Binder mutations against a TsaA-like domain-containing protein

A loop proline, flanked by another proline and a phenylalanine, was the landmark of this site on the target, a TsaA-like domain-containing protein.

Target sequence: MFLLKQIGVIRSPFKSPSECPFQGRFSQERFTIELFPEYEEGLKDIETCTHLIVLYWLDRANRDRLIAIPPFDKREHGVFATRSPHRPNPIGFSVVKLLEVRGRELVVEGLDAVDGTPVVDIKPYSSKIDCVENARIGWFEEV

Starting binder: GSRENYQIDDLTEEELEEVLRYFGRKYPEEVGEEVERALKLSEEEKREALKRIFMRPDDESDYFYLEEVLERNR

This is the structural model for those sequences.
């Protein structure tokens, strides 16, 4: 059996996607990632990172989908060639700016998640490793 | 199947403008100018702009946002 461990939760003032007003041009939106106590030791040196990859669980998603029909394309595509949340493992992926560390709480900017969203993992973002310029999704060009 | 029940083609013009403004705020450097231009154009031109914007880097939350808008008054 394969089981993920939830390491924390996202704290947000918003309870649904439409309540997440992105006020983003001045980036006044702040979110908190709260880790459970048993994972606090994993935060050693996290304050030295400017940006983090956050993996979180989209528990509203339909997990029985292998085919997606995107909102902009009436054709079917395999879910793994899309960014649809409706997929076997609906893992959200965000690169966030770390603003402050308060014990087990990380104050971040750049999340777009509702309050209570489960956090699965956190990794440091590295522009030398994680950015691939000129990457393509080929079927996008056919739309 | 019936997997296209969340289509940009199903948005009203008012909803198109709402969703376009959402993307303009969320991705101001990437699509802000395109959104500002589209808001001054015809309904069909707004719809085509939104389709192009959805094809750019987006994340899973943008899908849920669109779904919520489409479900709100249906």
């Amino acid at each position: 059996m394969f089981l993920l461990k939830q390491i924390g939760v996202i704290r947000s003032p918003f309870k649904s996607p439409s309540e997440c007003p992105f006020q983003g041009r001045f980036s006044q939106e702040r979110f908190t990632i709260e880790l459970f106590p048993e994972y606090e030791e994993g935060l050693k040196d996290i304050e030295t990172c400017t940006h983090l990859i956050v993996l979180y669980w989209l528990d509203r998603a339909n997990r029985d989908r292998l085919i997606a029909i995107p909102p902009f394309d009436k054709r079917e595509h395999g879910v793994f060639a899309t960014r649809s949340p409706h997929r076997p493992n609906p893992i959200g992926f965000s690169v966030v700016k770390l603003l402050e560390v308060r014990g087990r709480e990380l104050v971040v900017e750049g999340l777009d998640a509702v309050d209570g969203t489960p956090v699965v993992d956190i990794k440091p973002y590295s522009s030398k490793i994680d950015c691939v310029e000129n990457a393509r999704i080929g079927w996008f060009e056919e739309v | 199947g019936s997997r296209e029940n969340y289509q940009i083609d199903d948005l009203t013009e008012e909803e198109l403008e709402e969703v376009l403004r959402y993307f303009g705020r969320k991705y101001p450097e990437e699509v802000g100018e395109e959104v500002e231009r589209a808001l001054k154009l015809s309904e069909e031109e707004k719809r085509e702009a939104l389709k192009r914007i959805f094809m750019r880097p987006d994340d899973e939350s943008d899908y849920f946002y669109l779904e919520e808008v489409l479900e709100r008054n249906r």

That proline, target Pro71, lay among binder residues Gln7, Ile8, Phe54, Tyr63 and Leu66, while the binder's fourth helix ran past target Leu58, Pro85 and Asp112. All structures and binding effects here were computed, and none was measured. Each step mutated the baseline, the best binder so far, and only improvements were carried forward.

Step 1. Bearing phenylalanine in place of Tyr6 and proline in place of Asp9, the binder was predicted to bind less strongly. Tyr6 had grazed target Pro71, and Asp9 had formed a salt bridge with target Lys74. No reliable pose emerged; proline may have distorted the loop.

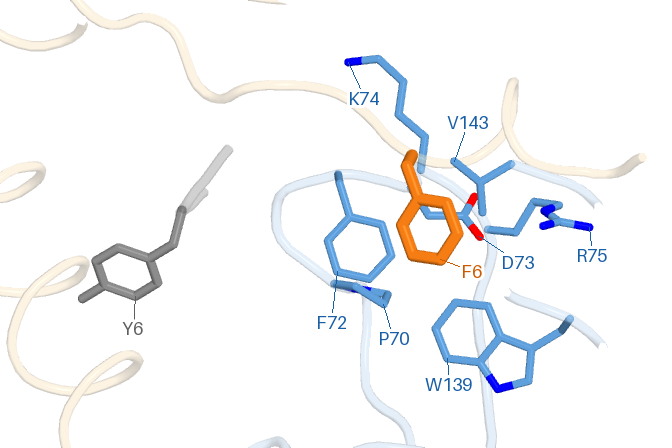
Phenylalanine (orange) in place of Tyr6 (gray), overlaid on the earlier pose, with target Pro70, Phe72 and Lys74 in blue. The close-ups each come from a single predicted structure, whose polar contacts are dashed; the discussion ignores those that don't recur across predictions.

Step 2. With tryptophan in place of Ile8 and phenylalanine in place of Glu60, predicted affinity went down sharply. Ile8 had held target Pro71 through packing and a backbone hydrogen bond, while Glu60 lay against target Leu58 and Pro85. The variant could not be placed confidently, perhaps because the rings were too bulky.

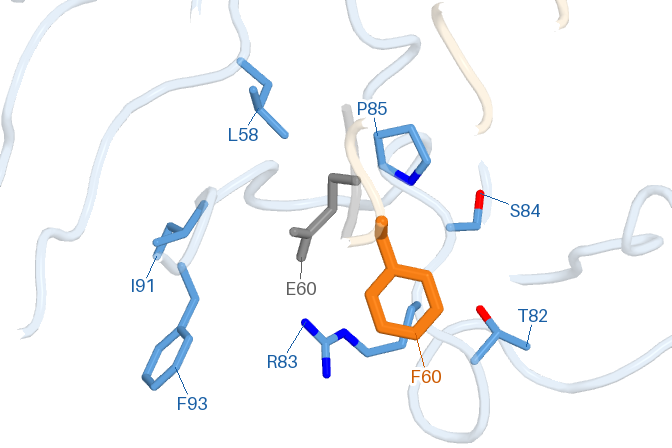
Phenylalanine in place of Glu60, overlaid on the earlier pose, near target Leu58, Arg83 and Pro85.

Step 3. Following the introduction of valine in place of Phe54 and glutamine in place of Glu60, the target was expected to be bound worse than by the baseline. The pose became uncertain. Phe54 had covered target Pro71 and Phe72, a long reach for valine, though losing Glu60's charge could also have mattered.

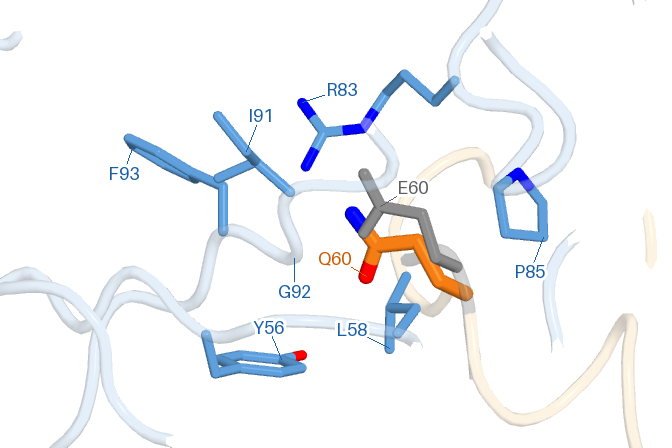
Glutamine in place of Glu60, near target Leu58, Arg83 and Pro85.

Step 4. There was reason to expect that serine in place of Thr12 made binding neither stronger nor weaker. Neither loop residue touched the target consistently. Elsewhere, binder Ser2 gained a hydrogen bond to target Arg65, and binder Tyr22 lost one to target Asp112.

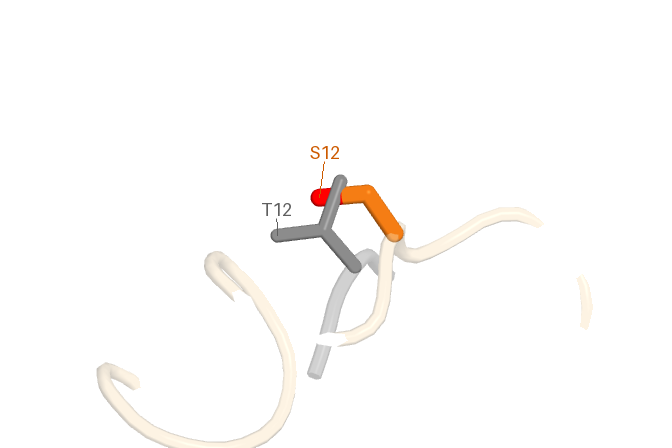
Serine in place of Thr12, with no target residue nearby.

Step 5. With tryptophan in place of Asp59 and phenylalanine in place of Tyr65, modelled engagement likely remained steady. Asp59 had sat near the like-charged target Asp112; tryptophan reached target Pro71, Phe72, Trp139 and their neighbours. Phenylalanine still met target Pro17 and Ser18. Binder Tyr63, however, let go of target Arg83 and Ser84, possibly offsetting the new packing.

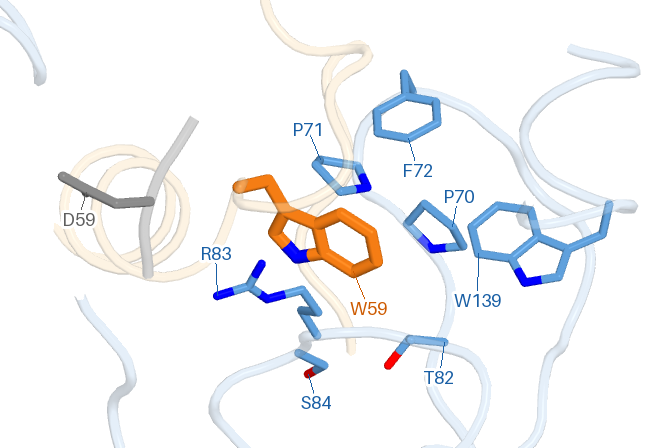
Tryptophan in place of Asp59, with the old binder overlaid on the new pose, near target Pro71, Phe72 and Trp139.

Step 6. Bearing histidine in place of Lys26 and tyrosine in place of Phe64, the binder was predicted to bind less strongly. Lys26 had paired with target Asp112, and Phe64 had nestled among target Pro17, Leu58, Pro85 and His86. Without a dependable pose, a lost salt bridge and a crowded hydroxyl both remained plausible causes.

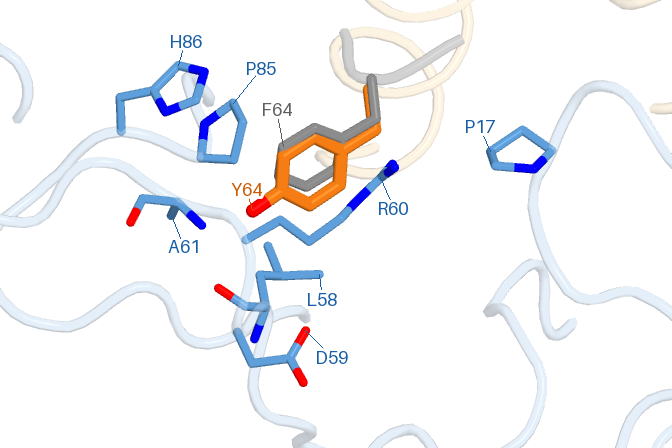
Tyrosine in place of Phe64, near target Pro17, Leu58 and His86.

Step 7. With asparagine in place of Gln7, computed affinity held steady. Glutamine had hydrogen-bonded to the target backbone at Pro70; the shorter amide did so at target Pro71 and Asp73, apparently an even trade.

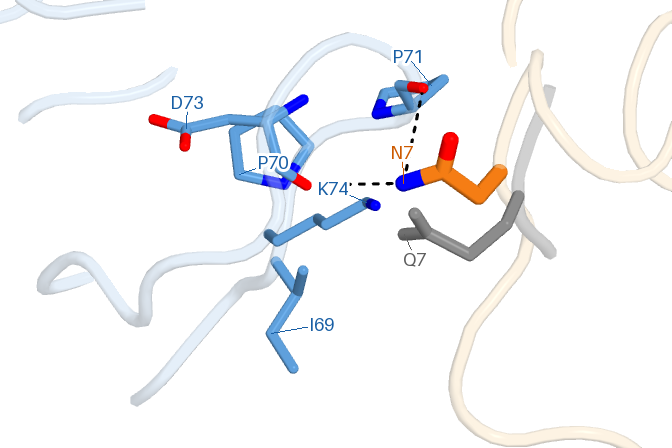
Asparagine in place of Gln7, near target Pro70, Pro71 and Asp73.

Step 8. Once histidine stood in place of Pro57, the target was expected to be bound better, and this became the baseline. Neither residue made a lasting target contact. The neighbouring binder Asp58 gained packing against target Arg83, so removing proline may have relaxed the end of the third helix.

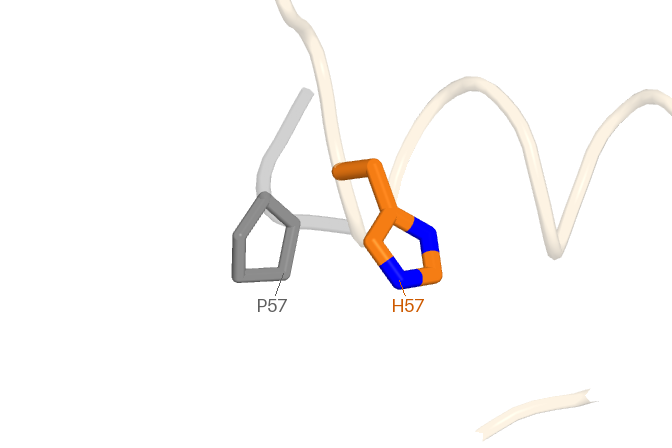
Histidine in place of Pro57, with no target residue nearby.

Step 9. There was reason to expect that phenylalanine in place of Met55 and tyrosine in place of Asp59 made binding weaker. Phenylalanine kept methionine's partners, target Phe72, Phe140 and Val143, while position 59 went from brushing target Phe93 to brushing target Arg83. Binder Gln7 and Asp58 lost packing on target Pro71 and Arg83 respectively, suggesting that the rings disturbed the fit.

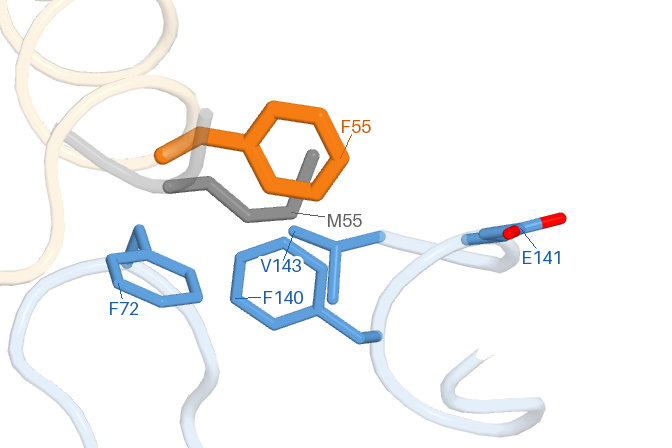
Phenylalanine in place of Met55, near target Phe72, Phe140 and Val143.

Step 10. With arginine in place of Asp62 and histidine in place of Glu67, predicted engagement faded badly. Asp62 had been uncomfortably near target Asp112, whereas Glu67 had packed against and hydrogen-bonded to target His86. No convincing pose remained; losing Glu67 may have outweighed any relief of repulsion.

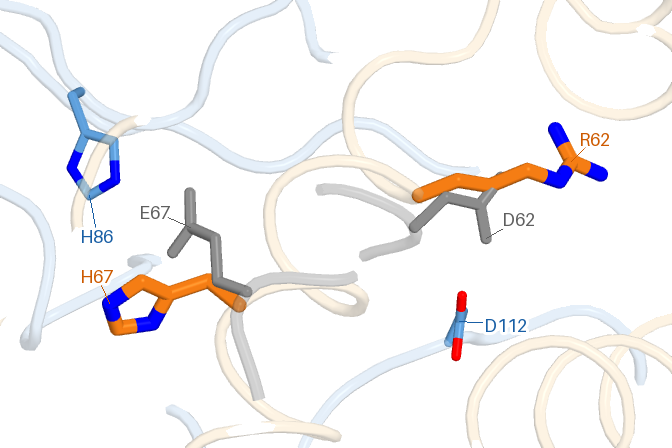
Arginine in place of Asp62 and histidine in place of Glu67, near target His86 and Asp112.

Step 11. Bearing serine in place of Val31 and leucine in place of Phe64, the binder was predicted to bind more strongly, and both mutations were kept. Position 31 stayed off the interface. Leucine retained target Leu58 and Pro85 but released target Arg60, Ala61 and His86, while binder Ile8 picked up target Phe72. A smaller hydrophobe may have seated better, though neither mutation was tested alone.

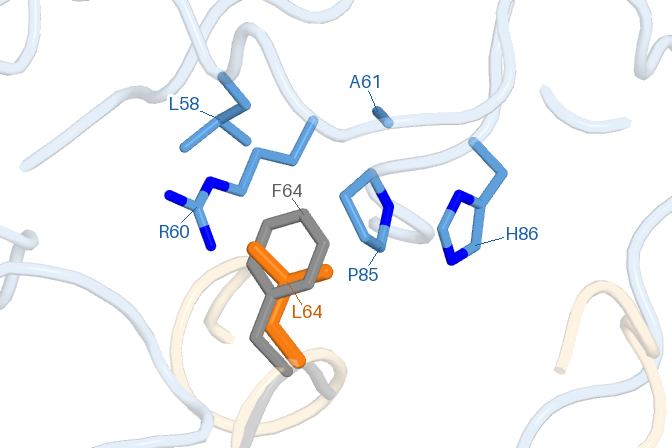
Leucine in place of Phe64, near target Leu58, Pro85 and His86.

Step 12. With lysine in place of Ser61 and histidine in place of Asp62, predicted affinity went up, and both joined the baseline. Lysine lay against target Asp112 without serine's hydrogen bond. Histidine made no stable contact but removed a negative charge near that aspartate, and binder Asp59 gained a salt bridge to target Arg83. Better charge matching was a plausible explanation.

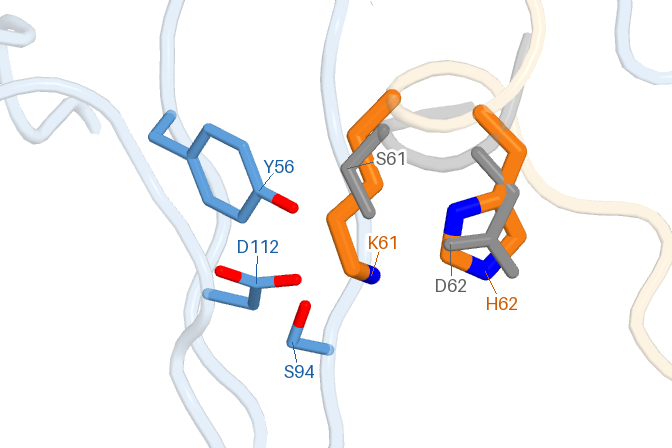
Lysine in place of Ser61 and histidine in place of Asp62, near target Tyr56, Ser94 and Asp112.

Step 13. Following the introduction of leucine in place of Tyr63 and arginine in place of Glu68, the target was expected to be bound worse. Leucine lost the ring's reach to target Pro70 and Arg83, and arginine abandoned glutamate's hydrogen bonds to target Ser16 and Ser18. Either loss could have contributed.

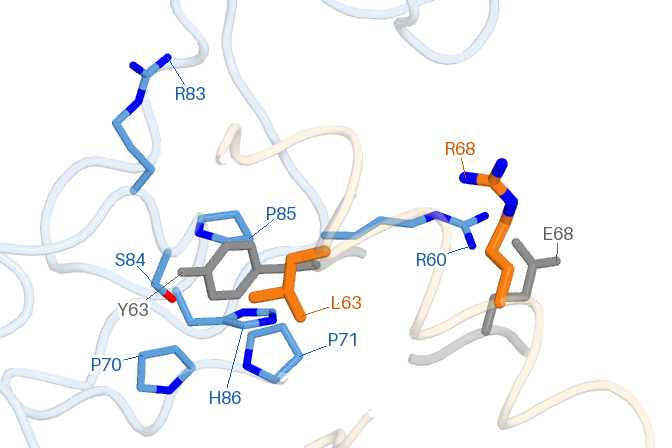
Leucine in place of Tyr63 and arginine in place of Glu68, near target Pro70, Pro71, Arg83 and Pro85.

Step 14. There was reason to expect that phenylalanine in place of Arg25 and valine in place of Leu64 left binding much the same. Position 25 exchanged target Gln23 for target Phe22, Phe26 and Ser27. Valine kept target Pro85 and swapped target Leu58 for Pro17, so the packing moved without evident benefit.

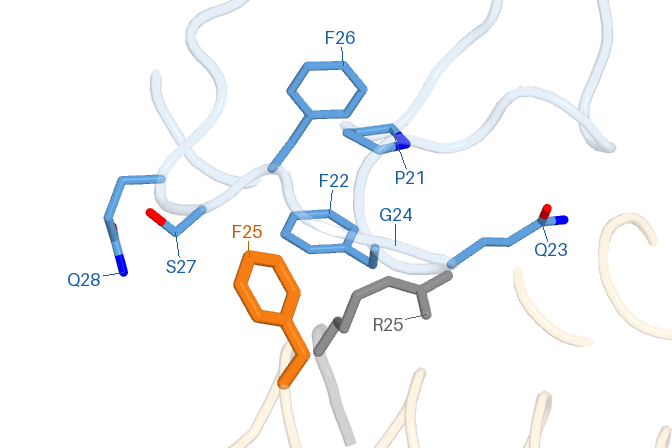
Phenylalanine in place of Arg25, near target Phe22, Gln23 and Phe26.

Step 15. With glutamate in place of Lys61 and tyrosine in place of Glu68, modelled engagement likely stayed level. Glu61 hydrogen-bonded to target Tyr56, perhaps compensating for its proximity to target Asp112. Tyr68 kept only target Pro17, suggesting that neither the serine hydrogen bonds nor a positive charge at binder position 61 was essential.

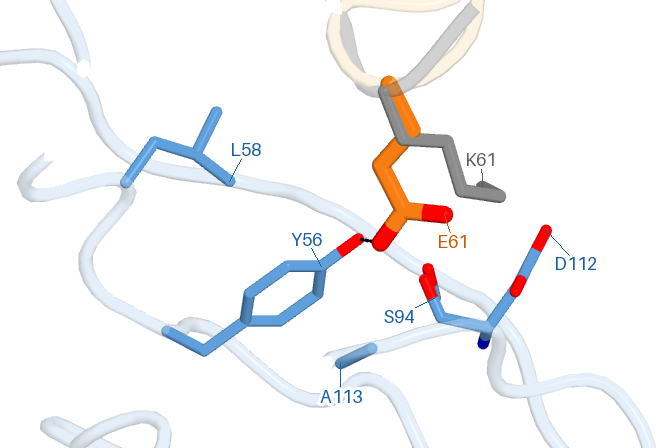
Glutamate in place of Lys61, near target Tyr56 and Asp112.

Step 16. Bearing isoleucine in place of Met55 and lysine in place of Glu60, the binder was predicted to bind far less strongly. Isoleucine preserved methionine's partners. Lysine gave up Glu60's salt bridge and backbone hydrogen bond with target Arg83, reaching target Gly92 and Phe93 as the pose shifted. Charge reversal seemed the likelier cause, but was not isolated.

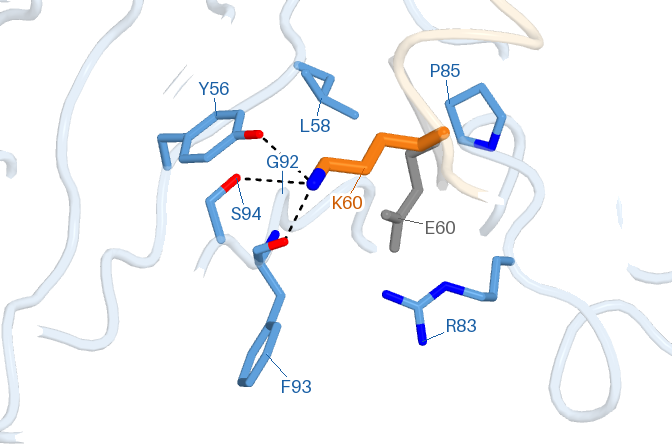
Lysine in place of Glu60, near target Arg83, Gly92 and Phe93.

Step 17. With alanine in place of Glu4 and arginine in place of Ile8, computed affinity dropped steeply. Alanine lost the salt bridge to target Arg65 but made backbone hydrogen bonds with target Ile67 and Ile69. Arginine surrendered Ile8's hold on target Pro71 and Phe72, and the rearranged loop's new contacts apparently could not compensate.

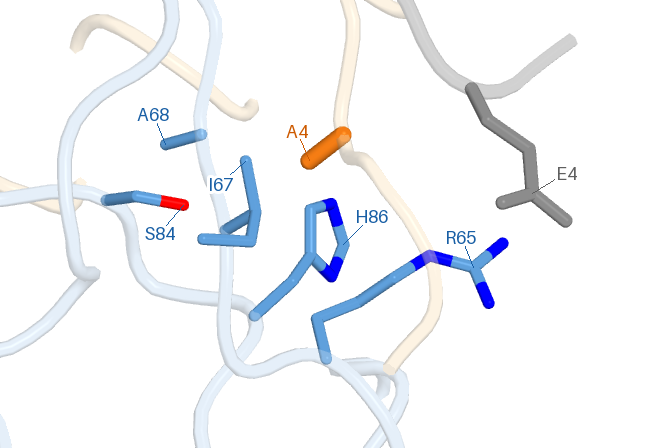
Alanine in place of Glu4, with the old binder overlaid on the new pose, near target Arg65, Ile67 and Ala68.

Step 18. Once glutamate stood in place of Asp9, the target was expected to be bound about as well as by the baseline. The salt bridge to target Lys74 dwindled to a glancing contact, implying that it had contributed little.

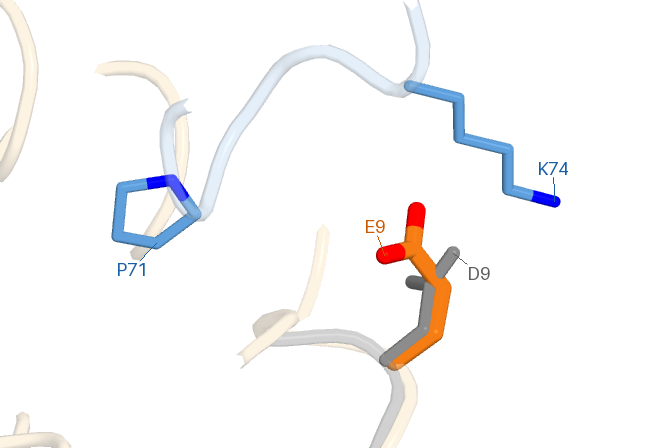
Glutamate in place of Asp9, near target Pro71 and Lys74.

The best design was that of step 12, carrying Ser31, His57, Lys61, His62 and Leu64. It was predicted to bind far better than the start, with a confidently modelled interface.

Final binder: GSRENYQIDDLTEEELEEVLRYFGRKYPEESGEEVERALKLSEEEKREALKRIFMRHDDEKHYLYLEEVLERNR

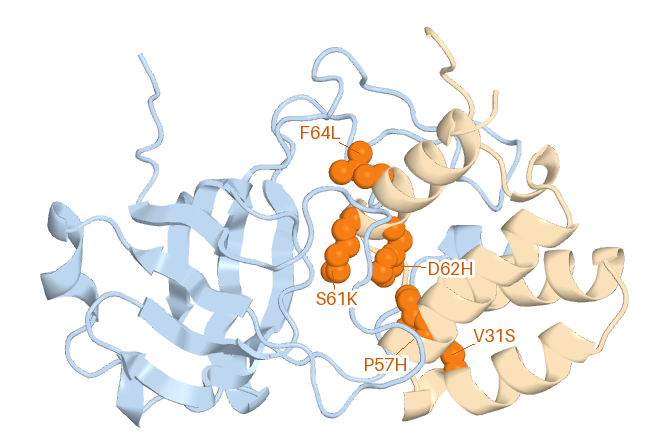
The final complex, with the target pale blue, the binder pale orange and the mutated side chains as orange spheres.

The predictions favored a hydrophobic collar around target Pro71 and Phe72, supplied by binder Ile8, Phe54, Met55 and Tyr63. On the binder's fourth helix, they favored glutamate at 60 facing target Arg83, a modest aliphatic residue at 64 against target Pro85, and glutamate at 67 for target His86. Near target Asp112, the preferred binder kept Lys26 and shed the acid at 62, while position 61 appeared to tolerate either charge. Histidine was preferred to proline at binder position 57.

The mutations to avoid appeared to be replacing binder Glu60 or Glu67, putting tryptophan or arginine at 8, and shrinking the aromatics at 54 or 63, although each was tried only alongside another. Adding large rings brought no predicted gain, even where they found new contacts.